# Fitting a nanobody to a DUF1844 domain-containing protein

A tryptophan marked the binding site on the target, a bacterial DUF1844 domain-containing protein. It sat on a helix, near a group of mostly nonpolar helical residues and just ahead of a loop.

Target sequence: MADQDSNLPQKAPSVYDHIAMMIQQMAHVCWAKLGLQPDTITGKLEQNLEEAKVAIDVVASLVRVLEPQLDEEDRRQLQGMLRDLRLNFVQKSTEASS

Starting nanobody: EVQLVESGGGLVQPGGSLRLSCAASGRTDSIDSNGWFRQAPGKGRELVASIEVRDGKTYYPDSVEGRFTISRDNAKRMVYLQMNSLRAEDTAVYYCAAAESNRWNPGYRYWGQGTQVTVSS

This is the structural model for those sequences.
Amino acid sequence: MADQDSNLPQKAPSVYDHIAMMIQQMAHVCWAKLGLQPDTITGKLEQNLEEAKVAIDVVASLVRVLEPQLDEEDRRQLQGMLRDLRLNFVQKSTEASS
Amino acid sequence: EVQLVESGGGLVQPGGSLRLSCAASGRTDSIDSNGWFRQAPGKGRELVASIEVRDGKTYYPDSVEGRFTISRDNAKRMVYLQMNSLRAEDTAVYYCAAAESNRWNPGYRYWGQGTQVTVSS
Repeated sequence: MADQDSNLPQKAPSVYDHIAMMIQQMAHVCWAKLGLQPDTITGKLEQNLEEAKVAIDVVASLVRVLEPQLDEEDRRQLQGMLRDLRLNFVQKSTEASS
Repeated sequence: EVQLVESGGGLVQPGGSLRLSCAASGRTDSIDSNGWFRQAPGKGRELVASIEVRDGKTYYPDSVEGRFTISRDNAKRMVYLQMNSLRAEDTAVYYCAAAESNRWNPGYRYWGQGTQVTVSS
């Protein structure tokens, strides 16, 4: 009875559905590595700017691939998020070197 | 559109306590978490407490764990930060922040203007 509610998807997710899920997961990583949200696995607040940059670059690459499949509202939200991530990365990096 | 206004900052002696308040107005229905950040001179903003709206789960960094407590009063649209056993290193401008439900961006979008907390012997 573990799957008593067996509402399995009728159709396999497209590659773009997978990319969207990867963006959503990696967005959490970006904010956590900037020290601006708790890590979703450990629940701890830890900053790692080297990893934040990697995560932001990965999100940017995934967004570039996904954008043509999205409506205008989703595109605006993704670009807005990337802008915010980059601004926070720069701010955090400047504070670390000063 | 959400507006946040902090209050309750001030001057306090080491070992003392303060309670910060954050009043939210506007379209608050979409908020799914609240946080308190602080920024000391020459340093970046650091998250010192967060709370999830849905289940009330809280998070604190080790530097404030056991001394700071975040809470919500949903009916009054208020978020609080109780700060106990204050130390000089807690001196900072404290900001209330909110993250809204967003398909893509889980980050904090709304920020208050900040309230100064000074811990001085």

Residues are numbered sequentially along each chain, not by an antibody convention. All structures were predicted, and every outcome came from comparing computed interfaces rather than from measurement.

At the start, the binder's CDR3 loop met that tryptophan, W31, and the surrounding helices, while its CDR2 and framework lay along the target loop from L36 to L45. Each design was made from the best one so far, the incumbent, and judged against it.

## 1. N105R

Binder N105, in CDR3, hydrogen-bonded to target W31 and rested against M81. The prediction for N105R was that binding fell sharply. The binder could no longer be placed reliably, perhaps because arginine was too long for the space beside W31.

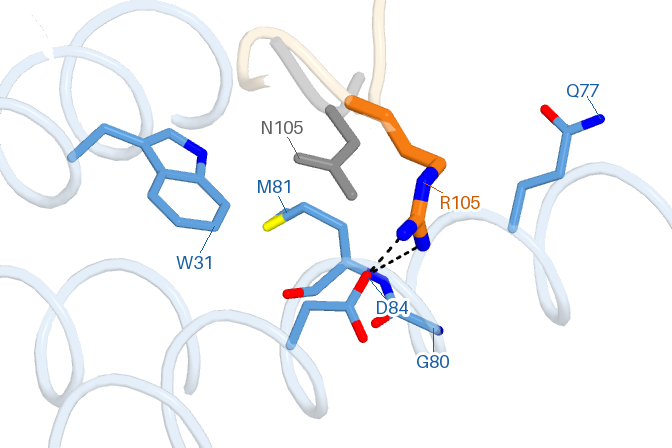
N105R is shown with the old side chain in gray, the new one in orange, and target residues including W31, M81 and D84 in blue. In every panel, a dashed line is a polar contact in that particular model; some don't hold up in repeat predictions, and the text doesn't count them.

## 2. N105D

The same asparagine, against target W31 and M81, became aspartate. In the model, N105D made the binder stickier toward the target, and this design became the incumbent.

D105 kept both contacts despite lying near the like-charged target D84. Aspartate has nearly the shape of asparagine and may accept a stronger hydrogen bond from the tryptophan NH. Charge pairing with D84 would have favored arginine, so fit and hydrogen bonding probably mattered more.

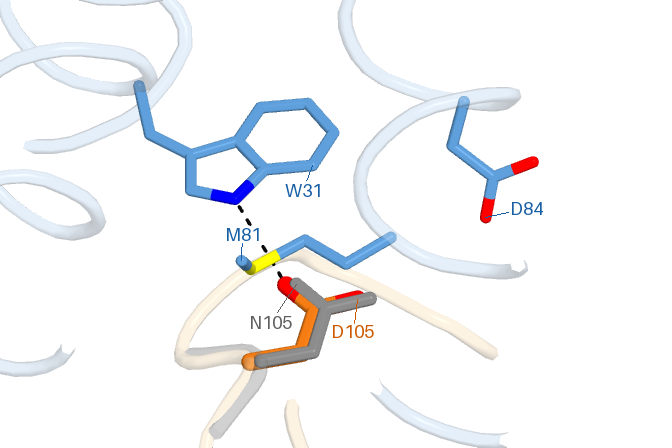
N105D is shown with target W31, M81 and D84.

## 3. Y59H/A99I

Binder Y59, in CDR2, lay against target P38 and G43, while A99 in CDR3 grazed target Q37. Relative to the incumbent, Y59H/A99I was predicted to be highly detrimental.

Both new residues preserved those contacts, but binder L47 and Y108 lost their packing against target Q37. That loss may have contributed, though neither substitution could be singled out.

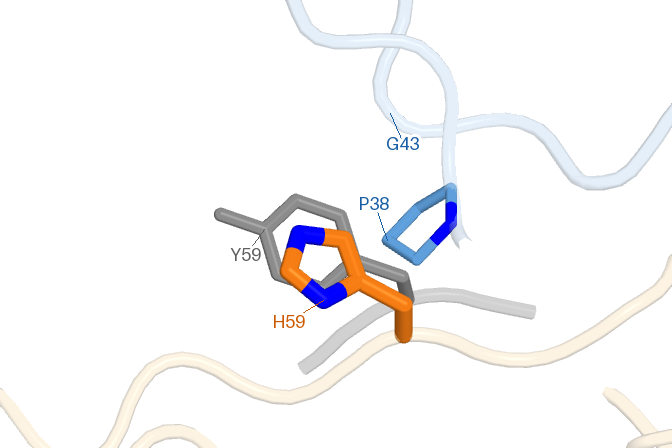
Y59H is shown with target P38 and G43.

## 4. D105L/G107I

Binder D105 bonded to target W31 and touched M81, and nearby binder G107 brushed target W31 and Q37. As computed, D105L/G107I appeared to compromise binding severely. No dependable arrangement of the complex emerged. Leucine could not supply the hydrogen bond, and isoleucine may have crowded the loop.

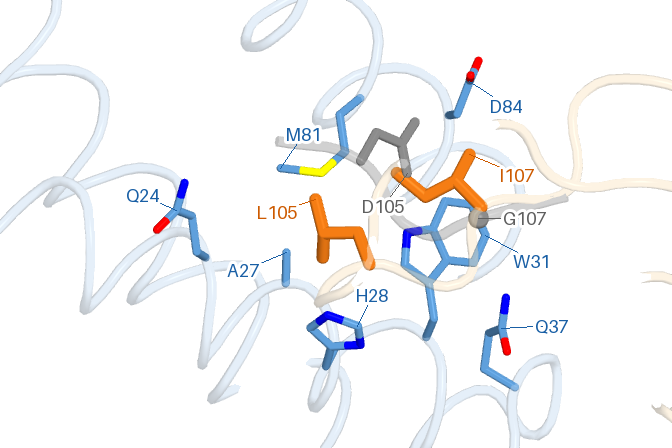
D105L/G107I is overlaid on the earlier design's pose, near target W31, Q37, M81 and D84.

## 5. Y59H/S101P

Binder Y59 touched target P38 and G43, whereas S101 in CDR3 had no consistent partner. The call for Y59H/S101P was a rise in predicted binding, and both substitutions were carried forward.

H59 stayed against target P38 and hydrogen-bonded to the backbone of G43, and binder N102 came to rest on target Q77. P101 made no lasting contact but may have stiffened CDR3 in a useful shape. The credit belonged to the pair.

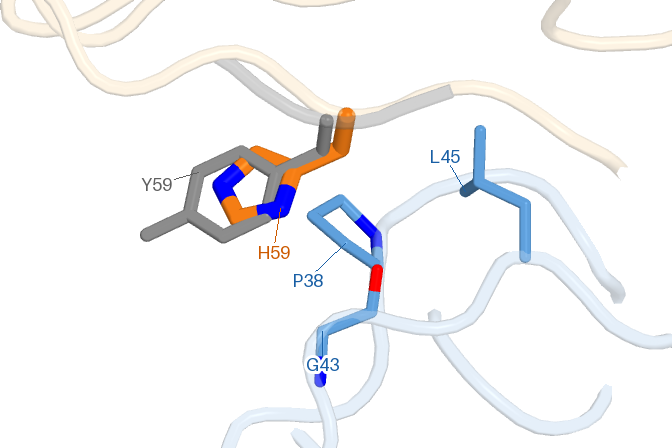
Y59H is shown with target P38, G43 and L45.

## 6. N102D/G107N

In CDR3, N102 leaned on target Q77, and G107 skimmed target W31 and Q37. N102D/G107N left the modelled binder less sticky.

D102 still met Q77 and N107 settled against W31, but binder Y108 lost its packing on target Q37. Making room for a side chain at 107 may have shifted its neighbor, although the new charge at 102 could also have mattered.

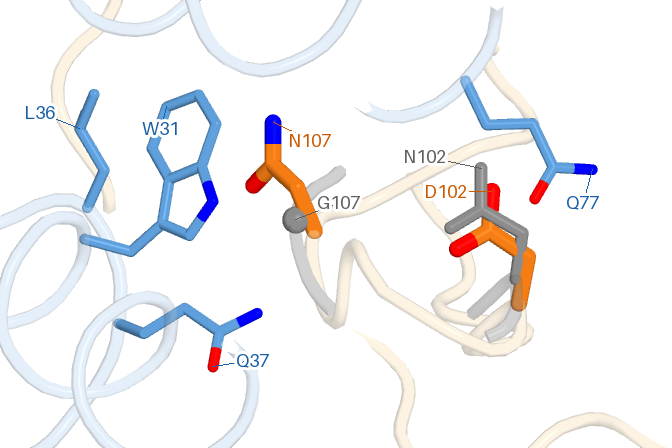
N102D/G107N is shown with target W31, L36, Q37 and Q77.

## 7. P106Y

Binder P106 nestled among target A27, H28 and W31, with its backbone hydrogen-bonded to Q37. P106Y was expected to be detrimental compared with the incumbent.

Tyrosine kept only H28 and the backbone bond. Binder W104 also lost contact with target I23 and Q24, and its hydrogen bond moved to the backbone of target D74. The compact proline probably both fitted this surface and positioned W104.

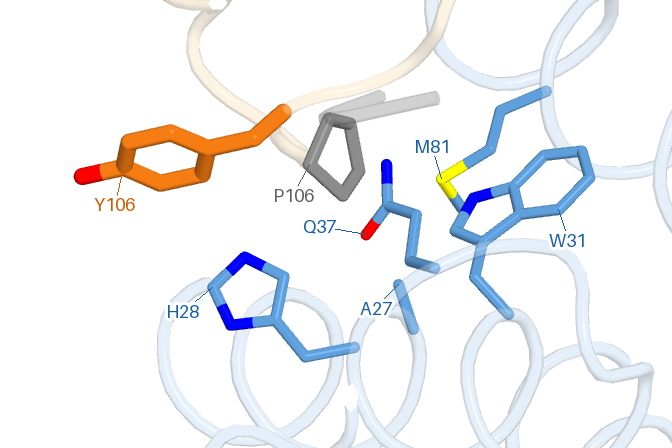
P106Y is shown with target A27, H28, W31, Q37 and M81.

## 8. S50P/D105T

Binder S50, in CDR2, scarcely reached target P38, while D105 held the bond to target W31. S50P/D105T appeared to weaken predicted binding greatly, and the binder's position became uncertain. Branched threonine may have suited W31 poorly, or proline may have distorted the strand leading into CDR2.

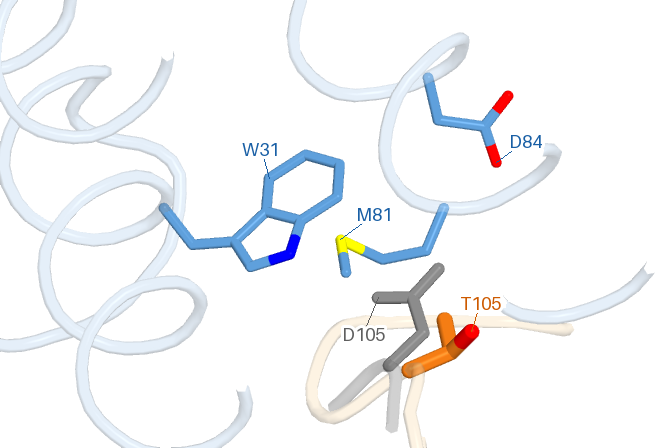
D105T is shown with target W31, M81 and D84.

## 9. S33A

Binder S33, in CDR1, had no persistent contact with the target. For S33A, predicted binding was flat, and the incumbent stayed. Alanine likewise found no partner, consistent with a small change outside the interface. Binder H59 gained packing against target G43 without evident benefit.

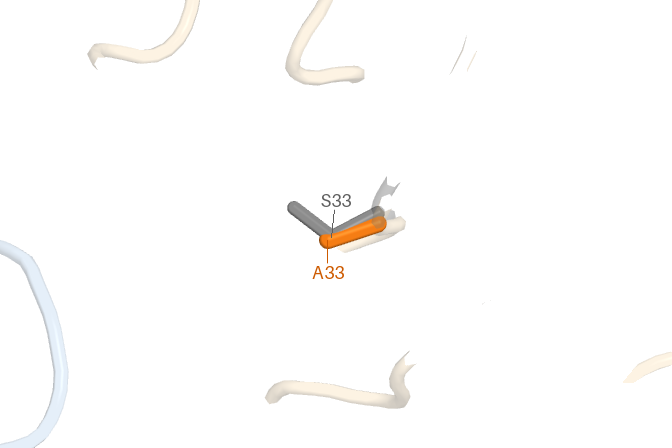
S33A is shown with no target residue close enough to be drawn.

## 10. R54E/D105S

Binder R54, in CDR2, lacked a regular partner, whereas D105 engaged target W31 and M81. R54E/D105S rendered the binder far less sticky in the model.

S105 touched M81 but made no bond to W31, and binder P106 and Y108 slipped from target A27 and Q37, respectively. Serine was plausibly too short, although the charge reversal at 54 could have acted without direct contact.

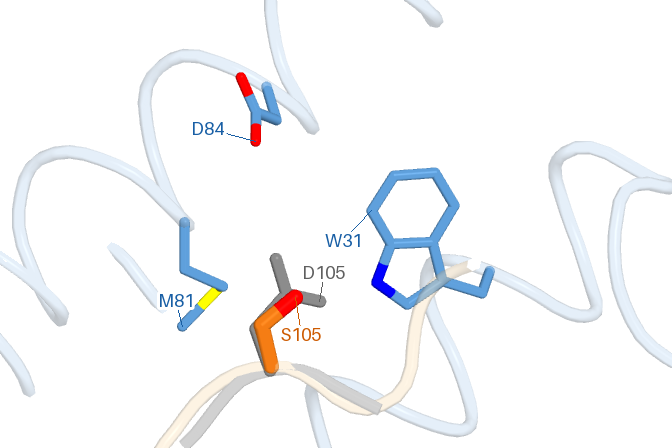
D105S is shown with target W31, M81 and D84.

## 11. H59W/D105L

Binder H59 touched target P38 and bonded to the G43 backbone, and binder D105 bonded to target W31. Against the incumbent, H59W/D105L was predicted to be very harmful.

The complex had no reliable geometry. This echoed the earlier design containing leucine at 105 and again suggested a need for the W31 bond, though the bulk added at 59 was another possible cause.

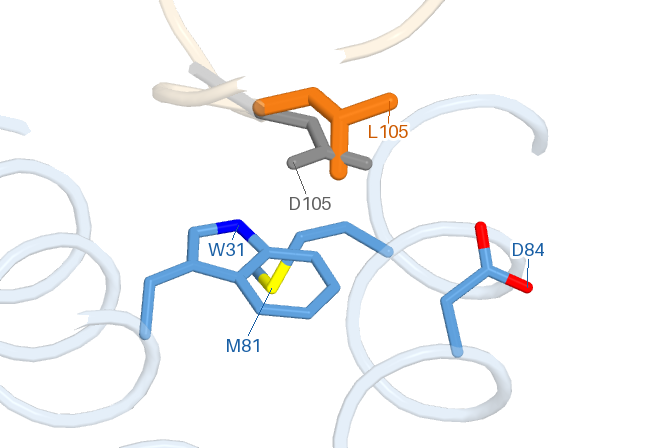
D105L is shown with target W31, M81 and D84.

## 12. N102D/W104L

Binder N102 touched target Q77. Binder W104 lay among target A20, I23, Q24, L66, L70, D74, Q77 and L78, and hydrogen-bonded to D74. By computation, N102D/W104L appeared to damage binding heavily.

No trustworthy placement was found. N102D had been part of a milder loss in design 6, so suspicion fell on leucine, which offered neither tryptophan's broad ring nor its hydrogen-bond donor.

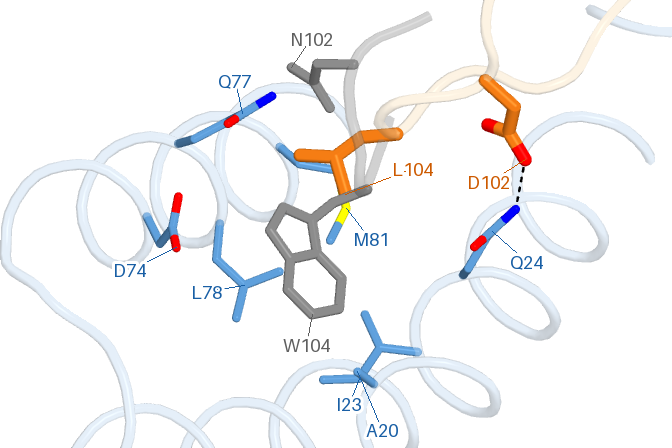
N102D/W104L is shown with target residues including A20, I23, D74, Q77 and L78.

## 13. N102L/G107E

Binder N102 rested on target Q77, and G107 lay at the fringe of target W31 and Q37. The forecast for N102L/G107E was a steep drop in binding. The binding mode was unresolved, leaving no contacts to interpret. Glutamate may have brought unwelcome bulk and charge near target D84, but its effect was not isolated.

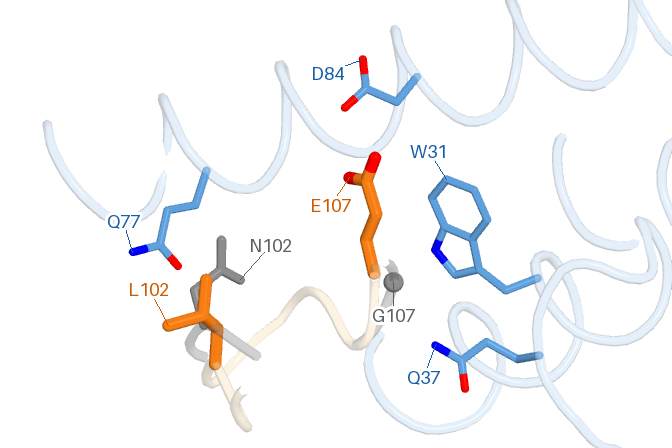
N102L/G107E is shown with target W31, Q37, Q77 and D84.

## 14. N102G

This substitution removed the binder side chain that lay against target Q77. N102G made the binder less sticky in the prediction. Glycine held no stable contact, suggesting that asparagine helped through its packing, by limiting the loop's flexibility, or both.

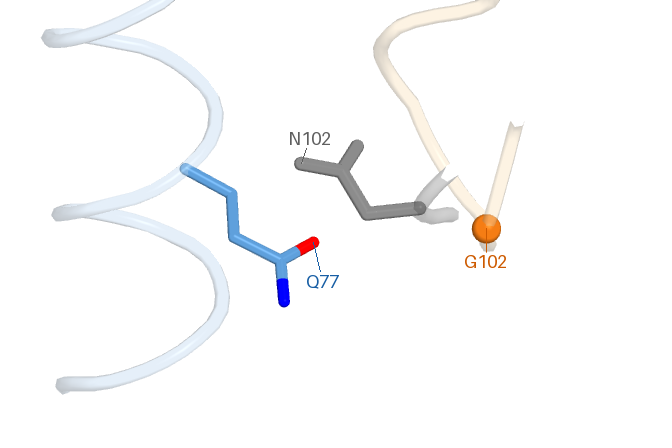
N102G is shown with target Q77.

## 15. S33A/A99I

In the incumbent, neither S33 in CDR1 nor A99 in CDR3 touched the target consistently. S33A/A99I was predicted to be beneficial, and the design became the new incumbent.

I99 grazed target Q37 and binder H59 gained packing on target G43, while binder L47 and Y108 lost theirs on Q37. Because S33A alone had been neutral, the gain pointed to isoleucine, possibly in concert with A33. Yet A99I had been part of a large loss in design 3, before P101 and A33 were present. Its value apparently depended on context, in a way the contacts did not explain.

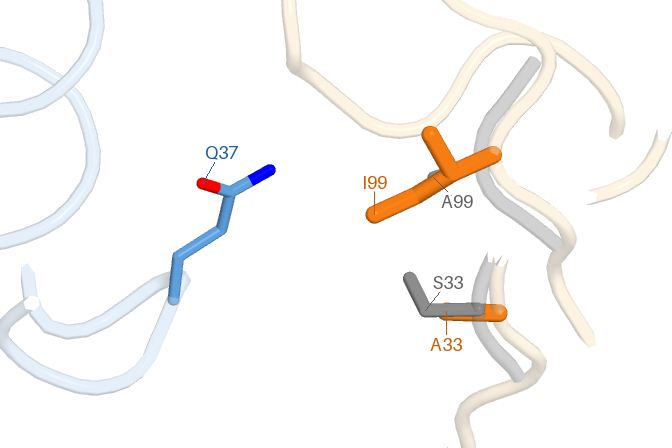
S33A/A99I is shown with target Q37.

## 16. I99Q/G107V

Binder I99 and G107 both lightly touched target Q37, and G107 also brushed target W31. In the calculation, I99Q/G107V appeared to impair binding greatly.

Q99 hydrogen-bonded to Q37, and V107 had no steady partner. Binder P106 gained packing on Q37 but lost target A27, and binder W104 lost target Q24. A shift in how CDR3 sat on the helices probably outweighed the new bond.

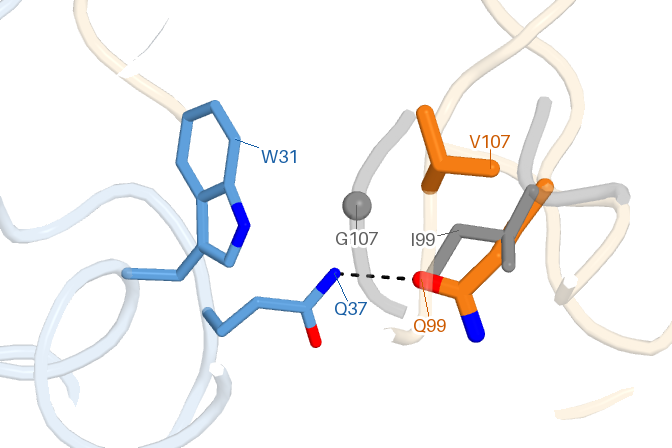
I99Q/G107V is shown with target W31 and Q37.

## 17. G107L

Binder G107, at the edge of target W31 and Q37, was changed alone. The verdict on G107L was that predicted binding went far down.

Leucine pressed against W31 and no contact elsewhere was lost, so the contacts did not account for the drop. Every replacement of this glycine had accompanied a loss, suggesting that the loop needed its small size or backbone freedom.

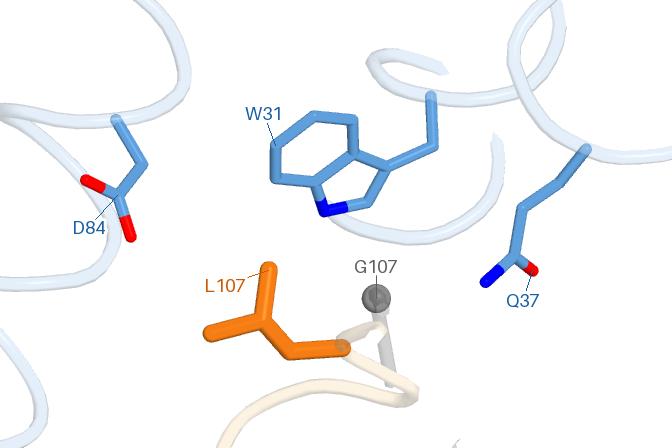
G107L is shown with target W31, Q37 and D84.

## 18. R103T/P106M

Binder R103 formed a salt bridge with target D74 and bonded through its backbone to Q24. Binder P106 fitted against target A27, H28 and W31. R103T/P106M rendered the modelled binder much less sticky.

Both positions kept their backbone bonds, but T103 replaced the salt bridge with a hydrogen bond, and M106 lost the proline's packing. Binder W104 also parted from target Q24. Either substitution could have been costly.

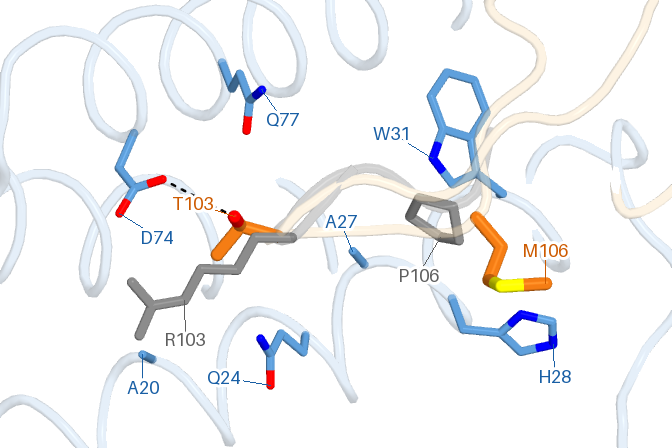
R103T/P106M is shown with target residues including Q24, A27, H28, W31 and D74.

## 19. Y108L

Binder Y108, in CDR3, made only glancing contact with target L36 and Q37. Relative to the incumbent, Y108L was expected to be strongly detrimental.

Leucine just reached target D84. Binder I99 gained packing on target Q37, but P106 lost its backbone bond to that residue and binder L47 left target L36. The aromatic ring may therefore have braced its neighbors against the target loop.

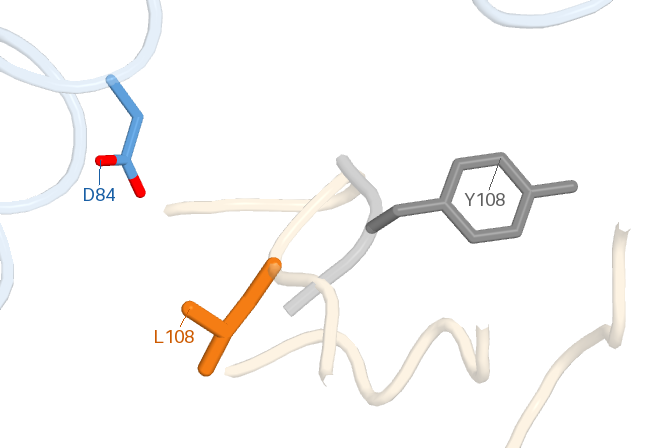
Y108L is shown near target D84, with the old binder overlaid on the new pose.

## The resulting nanobody

Design 15 was the best overall, carrying S33A/Y59H/A99I/S101P/N105D. Its interface was modelled with confidence, and its predicted binding was far better than that of the starting nanobody.

Final sequence: EVQLVESGGGLVQPGGSLRLSCAASGRTDSIDANGWFRQAPGKGRELVASIEVRDGKTHYPDSVEGRFTISRDNAKRMVYLQMNSLRAEDTAVYYCAAIEPNRWDPGYRYWGQGTQVTVSS

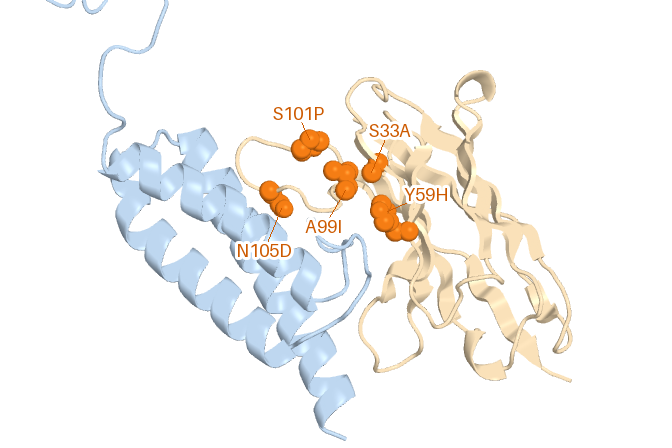
The final complex is shown with the target in pale blue, the binder in pale orange, and side chains that differ from the start as orange spheres.

## What the target wanted from a binder

The predictions favored an interface carried by binder positions 102 to 106. Asparagine at 102 rested on target Q77, arginine at 103 paired with target D74, and tryptophan at 104 filled the largely nonpolar patch around target I23 and L78. Position 105 called for a short hydrogen-bond acceptor facing target W31, preferably aspartate, and 106 for a compact proline. Glycine at 107 and tyrosine at 108 were preferred even though they hardly touched the target.

Along the target loop, binder F37, L47, H59 and P61 supplied packing, although only position 59 was varied. Histidine there was favored together with proline at 101, and isoleucine at 99 only in the background containing those residues and A33.

The predictions argued against arginine at 105, bulkier residues at 106, any tested side chain at 107, and trimming 102 or 108. Less directly, they discouraged shrinking W104 or giving up the bond to target W31. New contacts were a poor trade for the residues that appeared to hold CDR3 in shape.